Shaping a nanobody against B174

A proline flanked by valines lies in a loop of the bacterial protein B174, our target, offering a small nonpolar surface with a glutamine and a serine just beyond it. Our binder is a nanobody that covers this stretch. Every structure and change in binding described here is a computer prediction, not a laboratory observation.

The target sequence is: MPVGGKWVKVASADELSNCQVMGVEAMGIPVALYSVDGEVFATADMCSHGKARLSDGYLDELEIECPLHQGTFDIRTGAPVKAPCVVPVQSFPARIENSEVLVFIDE

The starting nanobody is: EVQLVESGGGLVQAGGSLRLFCAASGFTGSSILSAWLRQAPGKRREWVALIHGNGRAFYADSVKDRFTISRDNAKNTVSLQMNSLKPEDTAIYFCARFFYGTNALWGQGTQVTVSS

Backbone model:
């Protein structure tokens, strides 16, 4: 069970709850955060189809729509859902602890 | 230069099994995400399975419980075990590996044909 990574504090839970989708940086990595029904999720912030941030997109339930191409990804897994998205994006474990949003970054 | 090569494809009867392999040559390093995608004749390429660097694996609904993605970091390979194959699984299967900076490496693809 080797785990080469750590949990990184990236935002306050209140801040994310208010905006539901936000971009942050975790250990130099651009990350999009999402809040849905009291749960938090995280993906890479760069859309796989171009220079667009998923954090600038539209969140519908558990799918984030890329603002450039209107395709979507599953925020839990990073898998593409709606065309034209075909190439997945990285997803990261995320959780709330002590009113802070934490993201797990692999090393 | 890193290159990905898929292998293990072929012709198989419905209900059968195949195991695909994806080897990287010219460089050994950890990817943050590895995936298998497929493209059936006349259809868009679609993702099939993905595995993150920390071992979390996810599958398209159409293959869940039949396919298993695995990584072997020591051999720098990714594999896809495909069981209970159906004619609709017929496609060219592509391996992709992803690194920070969003540049994906792709293989040439390997044909899987499932006859009924």
């Amino acid at each position: 069970m080797p785990v080469g990574g750590k949990w990184v504090k990236v935002a306050s839970a209140d801040e994310l709850s208010n905006c539901q989708v936000m971009g942050v940086e975790a250990m130099g990595i651009p990350v999009a955060l999402y809040s849905v029904d009291g749960e938090v999720f995280a993906t890479a912030d760069m859309c796989s189809h171009g220079k667009a941030r998923l954090s600038d997109g539209y969140l519908d339930e558990l799918e984030i729509e890329c603002p450039l191409h209107q395709g979507t990804f599953d925020i839990r897994t990073g898998a593409p859902v709606k065309a034209p998205c075909v190439v997945p994006v990285q997803s990261f474990p995320a959780r709330i602890e002590n009113s802070e949003v934490l993201v797990f970054i692999d090393e | 230069e890193v290159q990905l090569v898929e292998s293990g494809g072929g012709l198989v009867q419905a209900g059968g099994s195949l195991r695909l392999f994806c080897a990287a040559s010219g460089f050994t390093g950890s990817s943050i995400l590895s995936a298998w995608l497929r493209q059936a004749p006349g259809k868009r390429r679609e993702w099939v399975a993905l595995i993150h660097g920390n071992g979390r694996a996810f599958y398209a609904d159409s293959v869940k419980d039949r396919f298993t993605i695995s990584r072997d970091n020591a051999k720098n390979t990714v594999s896809l075990q495909m069981n209970s194959l159906k004619p609709e699984d017929t496609a060219i299967y592509f391996c992709a590996r992803f690194f920070y900076g969003t540049n994906a490496l792709w293989g040439q693809g390997t044909q899987v044909t499932v006859s009924s």

Residues are numbered sequentially along each chain, not by an antibody scheme. Each round makes a mutation in the template, the best design so far, and is compared with it.

We begin in the binder's CDR1, where L33 rests against the target's P88. What does L33→Y do? Predicted affinity decreases sharply. The variant has no reliable pose, so we can only infer that the site accommodates a long, hydroxyl-tipped ring poorly.

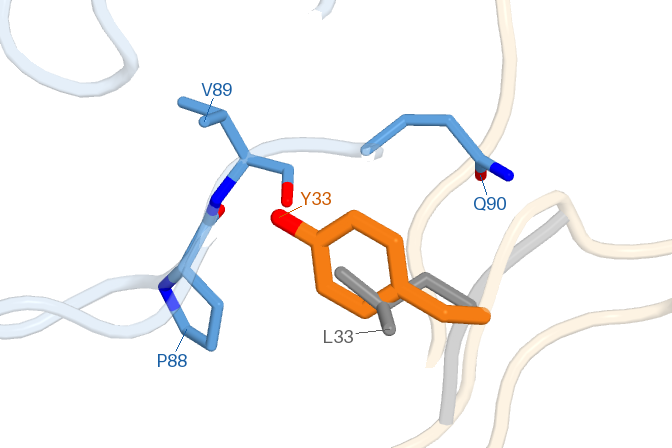
L33→Y overlaid on the earlier pose near target P88, V89 and Q90, with the old side chain gray, the new one orange and target residues blue. Only one of the repeated predictions is pictured each time, with dashes for its possible hydrogen bonds; some don't hold up in repeat predictions, and the text doesn't count them.

In CDR2, F58 lies against the target's T77. Can leucine do the same job, in F58→L? The variant is predicted to bind far worse, and its placement is uncertain. Leucine is also nonpolar, so the ring's broad, flat face may be what counts.

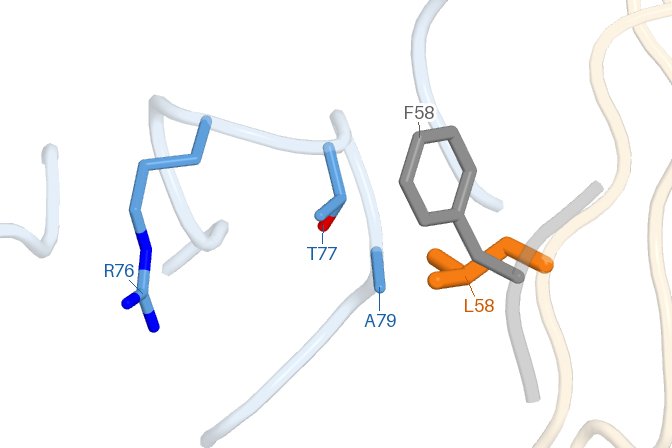
F58→L beside target R76, T77 and A79.

H52, also in CDR2, touches the target's Q90 and S91 and hydrogen-bonds to S91 and the backbone of T77. What about H52→Y? This is predicted to destabilize the complex greatly. No dependable pose emerges, but tyrosine probably cannot put a polar atom where histidine holds its nitrogens.

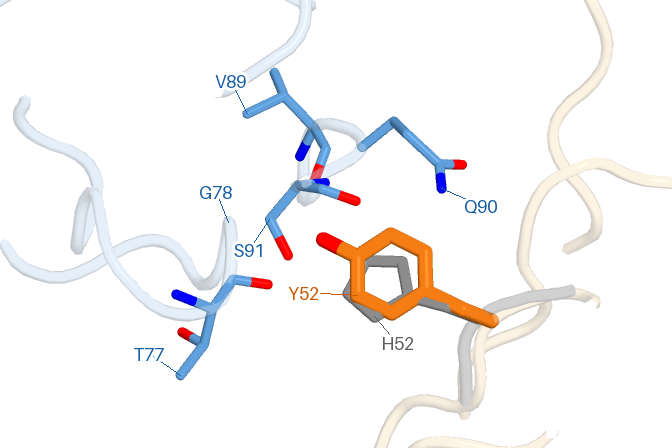
H52→Y overlaid on the earlier pose, with target T77, Q90 and S91.

R56 of CDR2 hydrogen-bonds to the target's S91, backbone included. How does another hydrogen-bonding residue fare, in R56→H? It ranks lower, with no trustworthy pose. Histidine likely lacks the reach and the multiple donors of arginine.

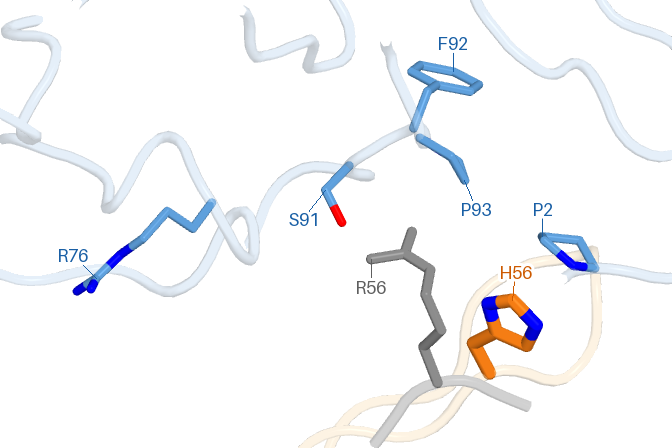
R56→H near target R76, S91 and P93.

Back at F58, the neighboring target residue T77 has a hydroxyl as well as a methyl group. Would the polar F58→N suit it? Predicted affinity decreases. The binding geometry is unresolved, though losing the ring is again a plausible cause.

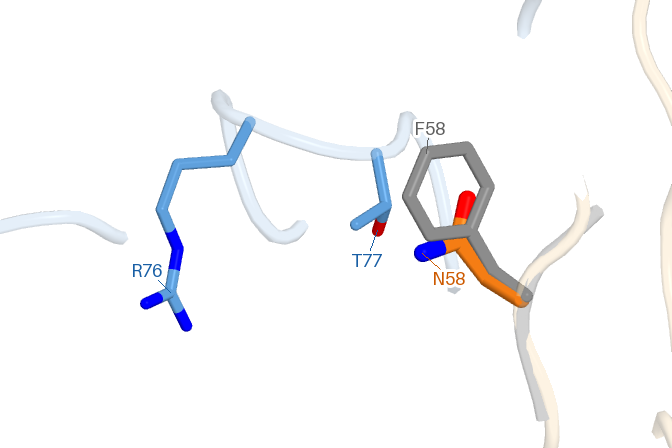
F58→N beside target R76 and T77.

Could a hydroxyl take over R56's bonds to the target's S91, through R56→T? The design is predicted to bind worse and cannot be placed with certainty. Threonine is presumably too short to span the gap.

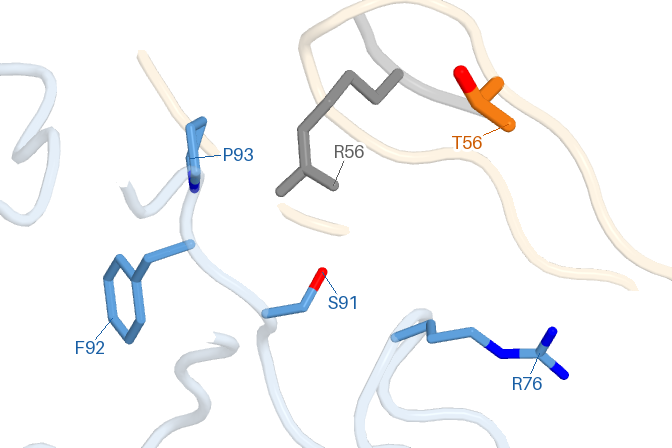
R56→T near target R76, S91 and P93.

N54, in CDR2, only grazes the target's P93 and D106. What happens with N54→D, which keeps the shape and adds a negative charge? Predicted affinity increases greatly, and this variant becomes the template. Aspartate makes the same faint contacts, so they do not explain the gain, least of all beside an acidic target residue. An effect on the CDR2 turn is one possibility.

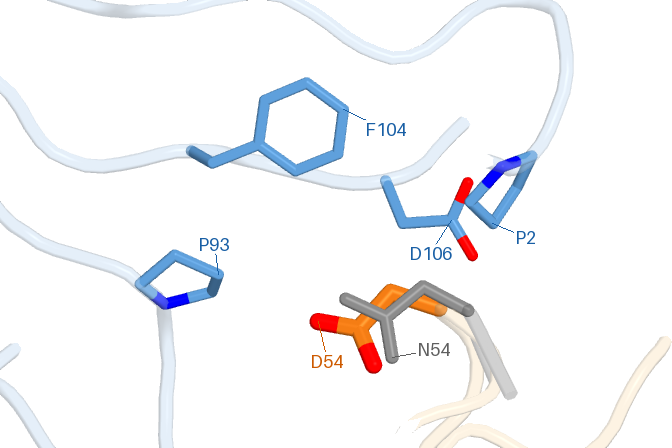
N54→D with target P2, P93, F104 and D106.

With D54 in place, H52 still bonds to the target's T77 and S91. Can H52→W, which retains a ring NH, stand in? It ranks far lower and yields no reliable pose. Tyrosine and tryptophan together suggest that this polar spot needs histidine's compact geometry.

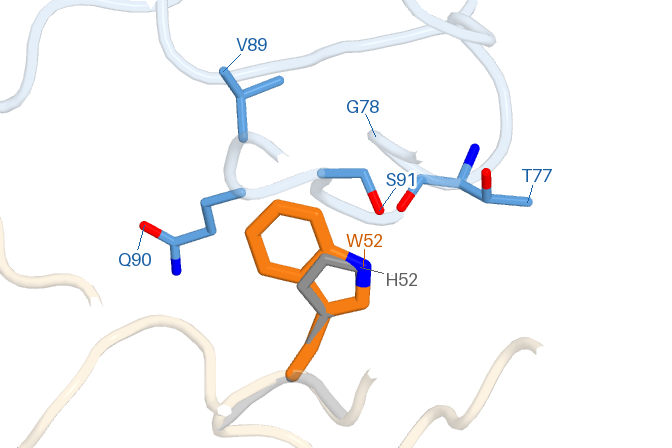
H52→W overlaid on the earlier pose, with target T77, Q90 and S91.

In this template, L33 touches the target's V89 as well as P88. Does L33→Y behave differently here? Once more the predicted affinity decreases steeply, and the pose is uncertain. The mismatch seems local, since it appears with either residue at binder position 54.

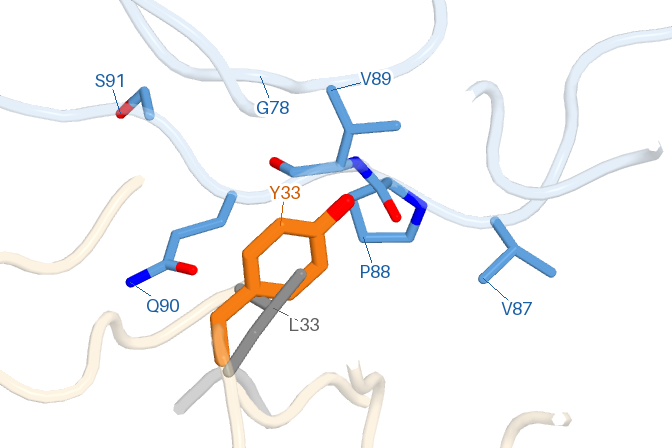
L33→Y overlaid on the earlier pose, along target V87 to S91.

And if L33, on the target's P88 and V89, keeps its size but changes its branching, as in L33→I? The modelled interface deteriorates badly. Isoleucine retains both contacts and adds Q90, while the binder's F98 picks up P88, so contacts alone do not account for the loss. Branching next to the backbone may strain the binder.

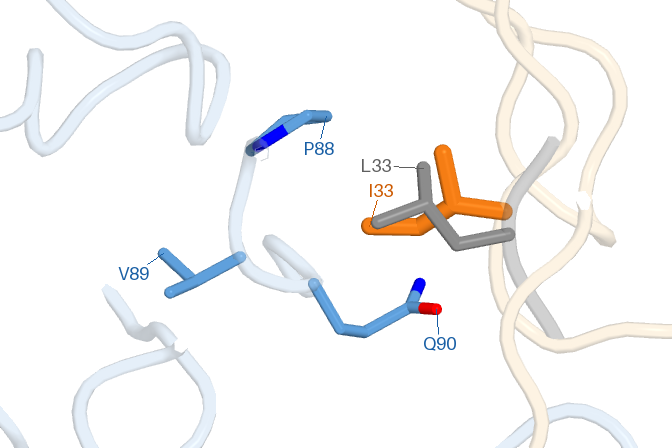
L33→I against target P88, V89 and Q90.

D54 sits at the rim, brushing the target's P93 and D106. Would D54→K, with a charge opposite to that of D106, pair with it? The variant is predicted to bind much worse, with no settled pose to show a salt bridge. Position 54 may favor a short acid for reasons other than pairing with its nearest neighbor.

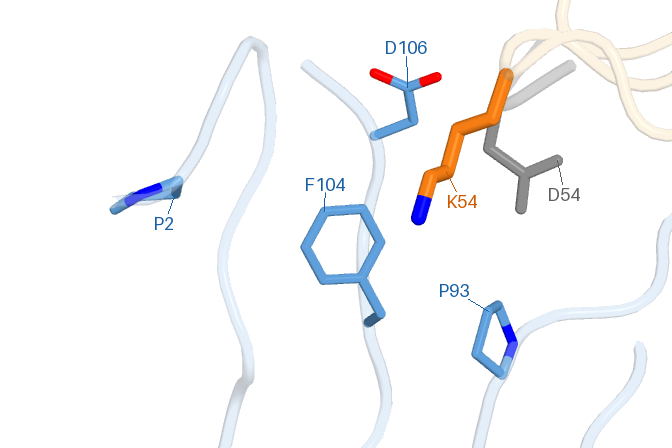
D54→K with target P2, P93, F104 and D106.

In CDR3, F98 presses on the target's V87. What does the smaller F98→I bring? It is predicted to stabilize the complex, and I98 joins D54 in the template. Isoleucine only skims V87 and P88, so the gain is not from added contact. Perhaps less bulk lets the surrounding residues settle more comfortably.

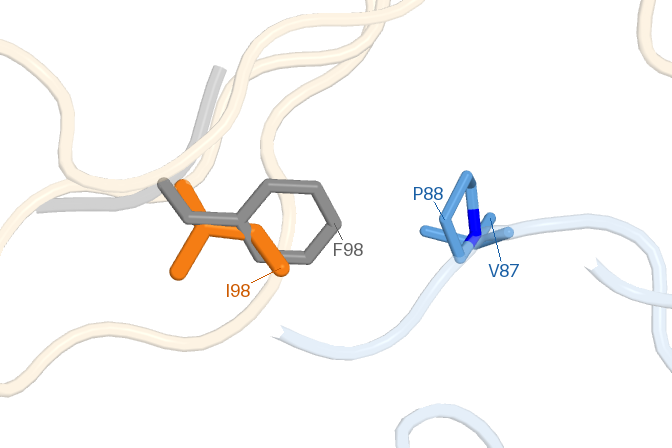
F98→I next to target V87 and P88.

Does a similar trim, F58→V, carry over to the ring lying on the target's T77? This variant ranks lower. Valine still touches T77, the binder's W47 gains a hydrogen bond to the backbone of target P80, and I98 settles on V87. Even so, all three replacements at position 58 fall short, which points to the ring itself.

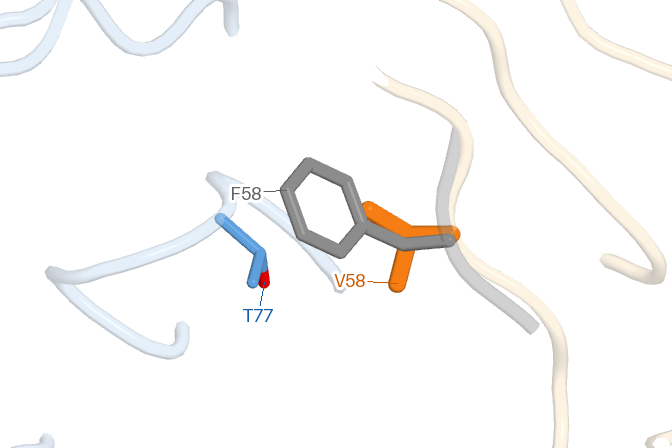
F58→V beside target T77.

R56 now lies against the target's P93 besides bonding to S91. Is its positive charge enough, as R56→K asks? Predicted affinity decreases by a wide margin, and no firm pose is found. Taken with histidine and threonine, this suggests a need for arginine's flat, multi-donor guanidinium group.

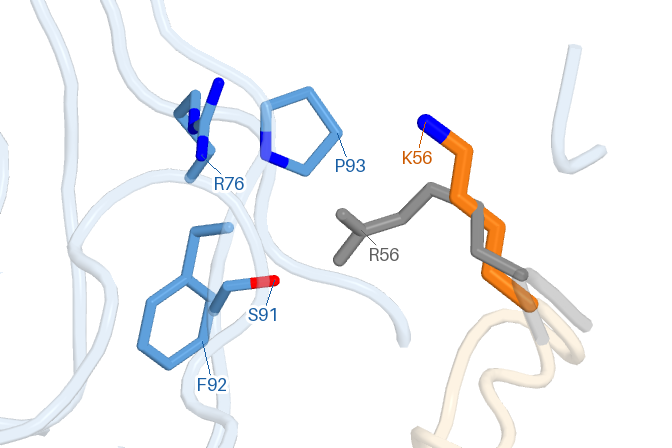
R56→K near target R76, S91 and P93.

D54 lightly touches the target's P2, P93 and D106, two of them nonpolar. What of D54→L? The modelled interface deteriorates. Leucine sits against all three and F104, and the binder's L33 and I98 gain contacts, but its I32, A35 and R56 lose their hold on target Q90, P88 and P93, respectively. Filling the rim may shift the binder, and it also removes the acid that outranks asparagine and lysine.

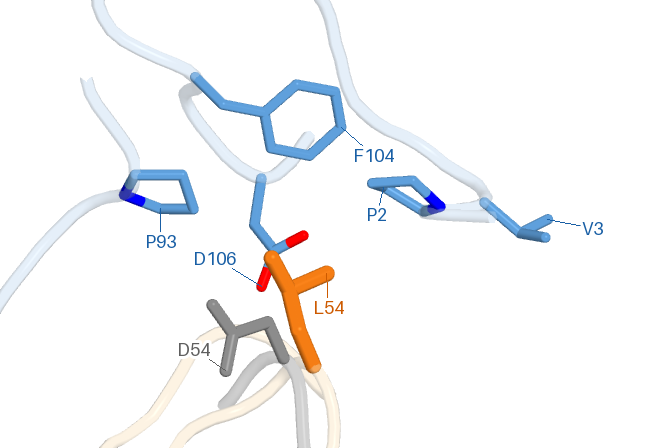
D54→L with target P2, P93, F104 and D106.

Would a ring without a hydroxyl, L33→F, suit the place where leucine meets the target's P88 and V89? It is predicted to bind worse. Phenylalanine keeps both contacts and reaches Q90, as isoleucine does. Since neither they nor tyrosine match leucine, its particular shape seems more important than extra coverage.

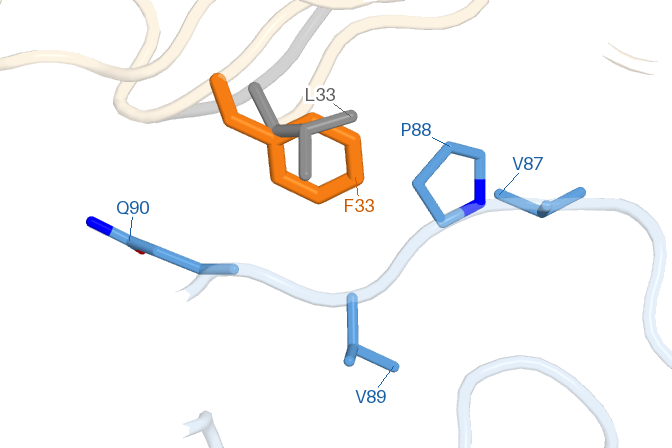
L33→F against target V87, P88, V89 and Q90.

T102, in CDR3, has no lasting contact with the target. Does removing its side chain, T102→G, matter? Predicted affinity increases, and G102 enters the template. Glycine just brushes target M46, C47 and S48. The binder's W47 gains a hydrogen bond to the P80 backbone, I98 closes on V87, and L33 takes over the Q90 contact from I32. Glycine's small size and flexibility may let the loop lie closer.

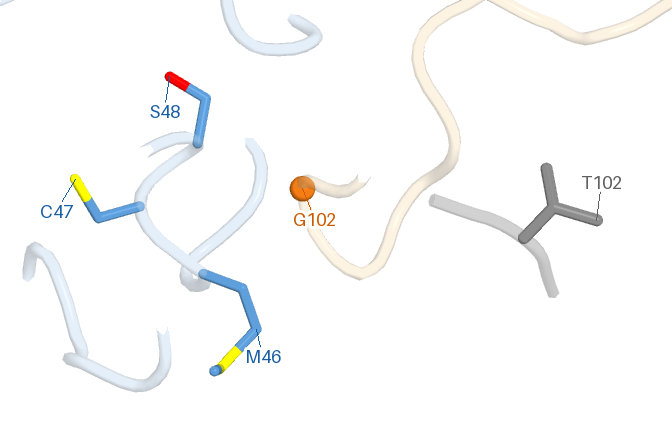
T102→G near target M46, C47 and S48, with the old binder overlaid on the new pose.

Could a nonpolar side chain, G102→I, build on glycine's light touch with the target's M46, C47 and S48? The variant ranks lower. Isoleucine finds no stable partner. The binder's I32 regains Q90, but R45 loses target V86, Y100 loses Q90, and W47 loses its bond to P80. Threonine and isoleucine both branch beside the backbone, which may hold this loop away.

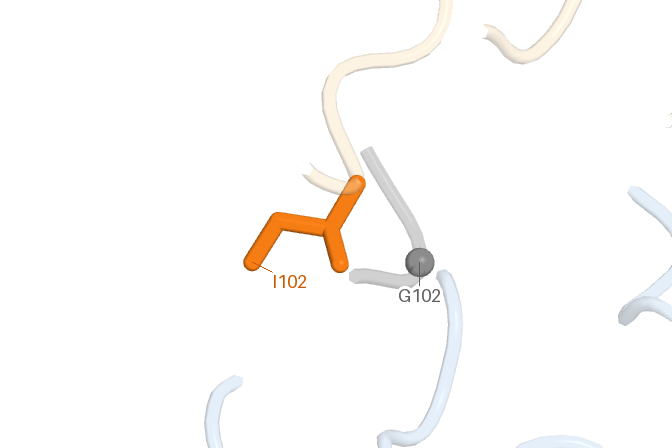
G102→I with the old binder overlaid on the new pose, and no target residue near enough to be drawn.

The best design carries N54→D, F98→I and T102→G. It is predicted to bind far better than the start, with a confidently modelled interface.

Its sequence is: EVQLVESGGGLVQAGGSLRLFCAASGFTGSSILSAWLRQAPGKRREWVALIHGDGRAFYADSVKDRFTISRDNAKNTVSLQMNSLKPEDTAIYFCARIFYGGNALWGQGTQVTVSS

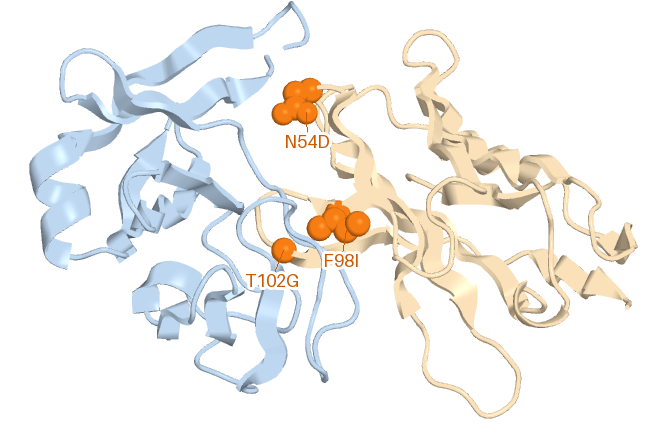
The final complex, with the target pale blue, the binder pale orange and side chains that differ from the start as orange spheres.

So what does B174 want? The predictions favor nonpolar cover over its V86 to V89 stretch, with leucine at binder position 33 and isoleucine rather than phenylalanine at 98. The binder's A35, L37, R45, W47, L50 and W106 cover this stretch and nearby A79 and P80, while Y100 meets target I29, Q90 and F92, though none of these binder residues is varied here. Around the target's T77, Q90 and S91, the predictions favor the hydrogen bonds of H52 and R56 and the ring of F58. At the edges, they favor a short acid at binder position 54, which ends up against target P2, P93 and F104, and glycine at 102.

They disfavor larger rings at binder positions 33 and 52, smaller side chains at 58, lysine or leucine at 54, and branched residues at 102. Even conservative swaps, L33→I and R56→K, carry large predicted costs, and a longer list of contacts does not by itself mean better predicted binding.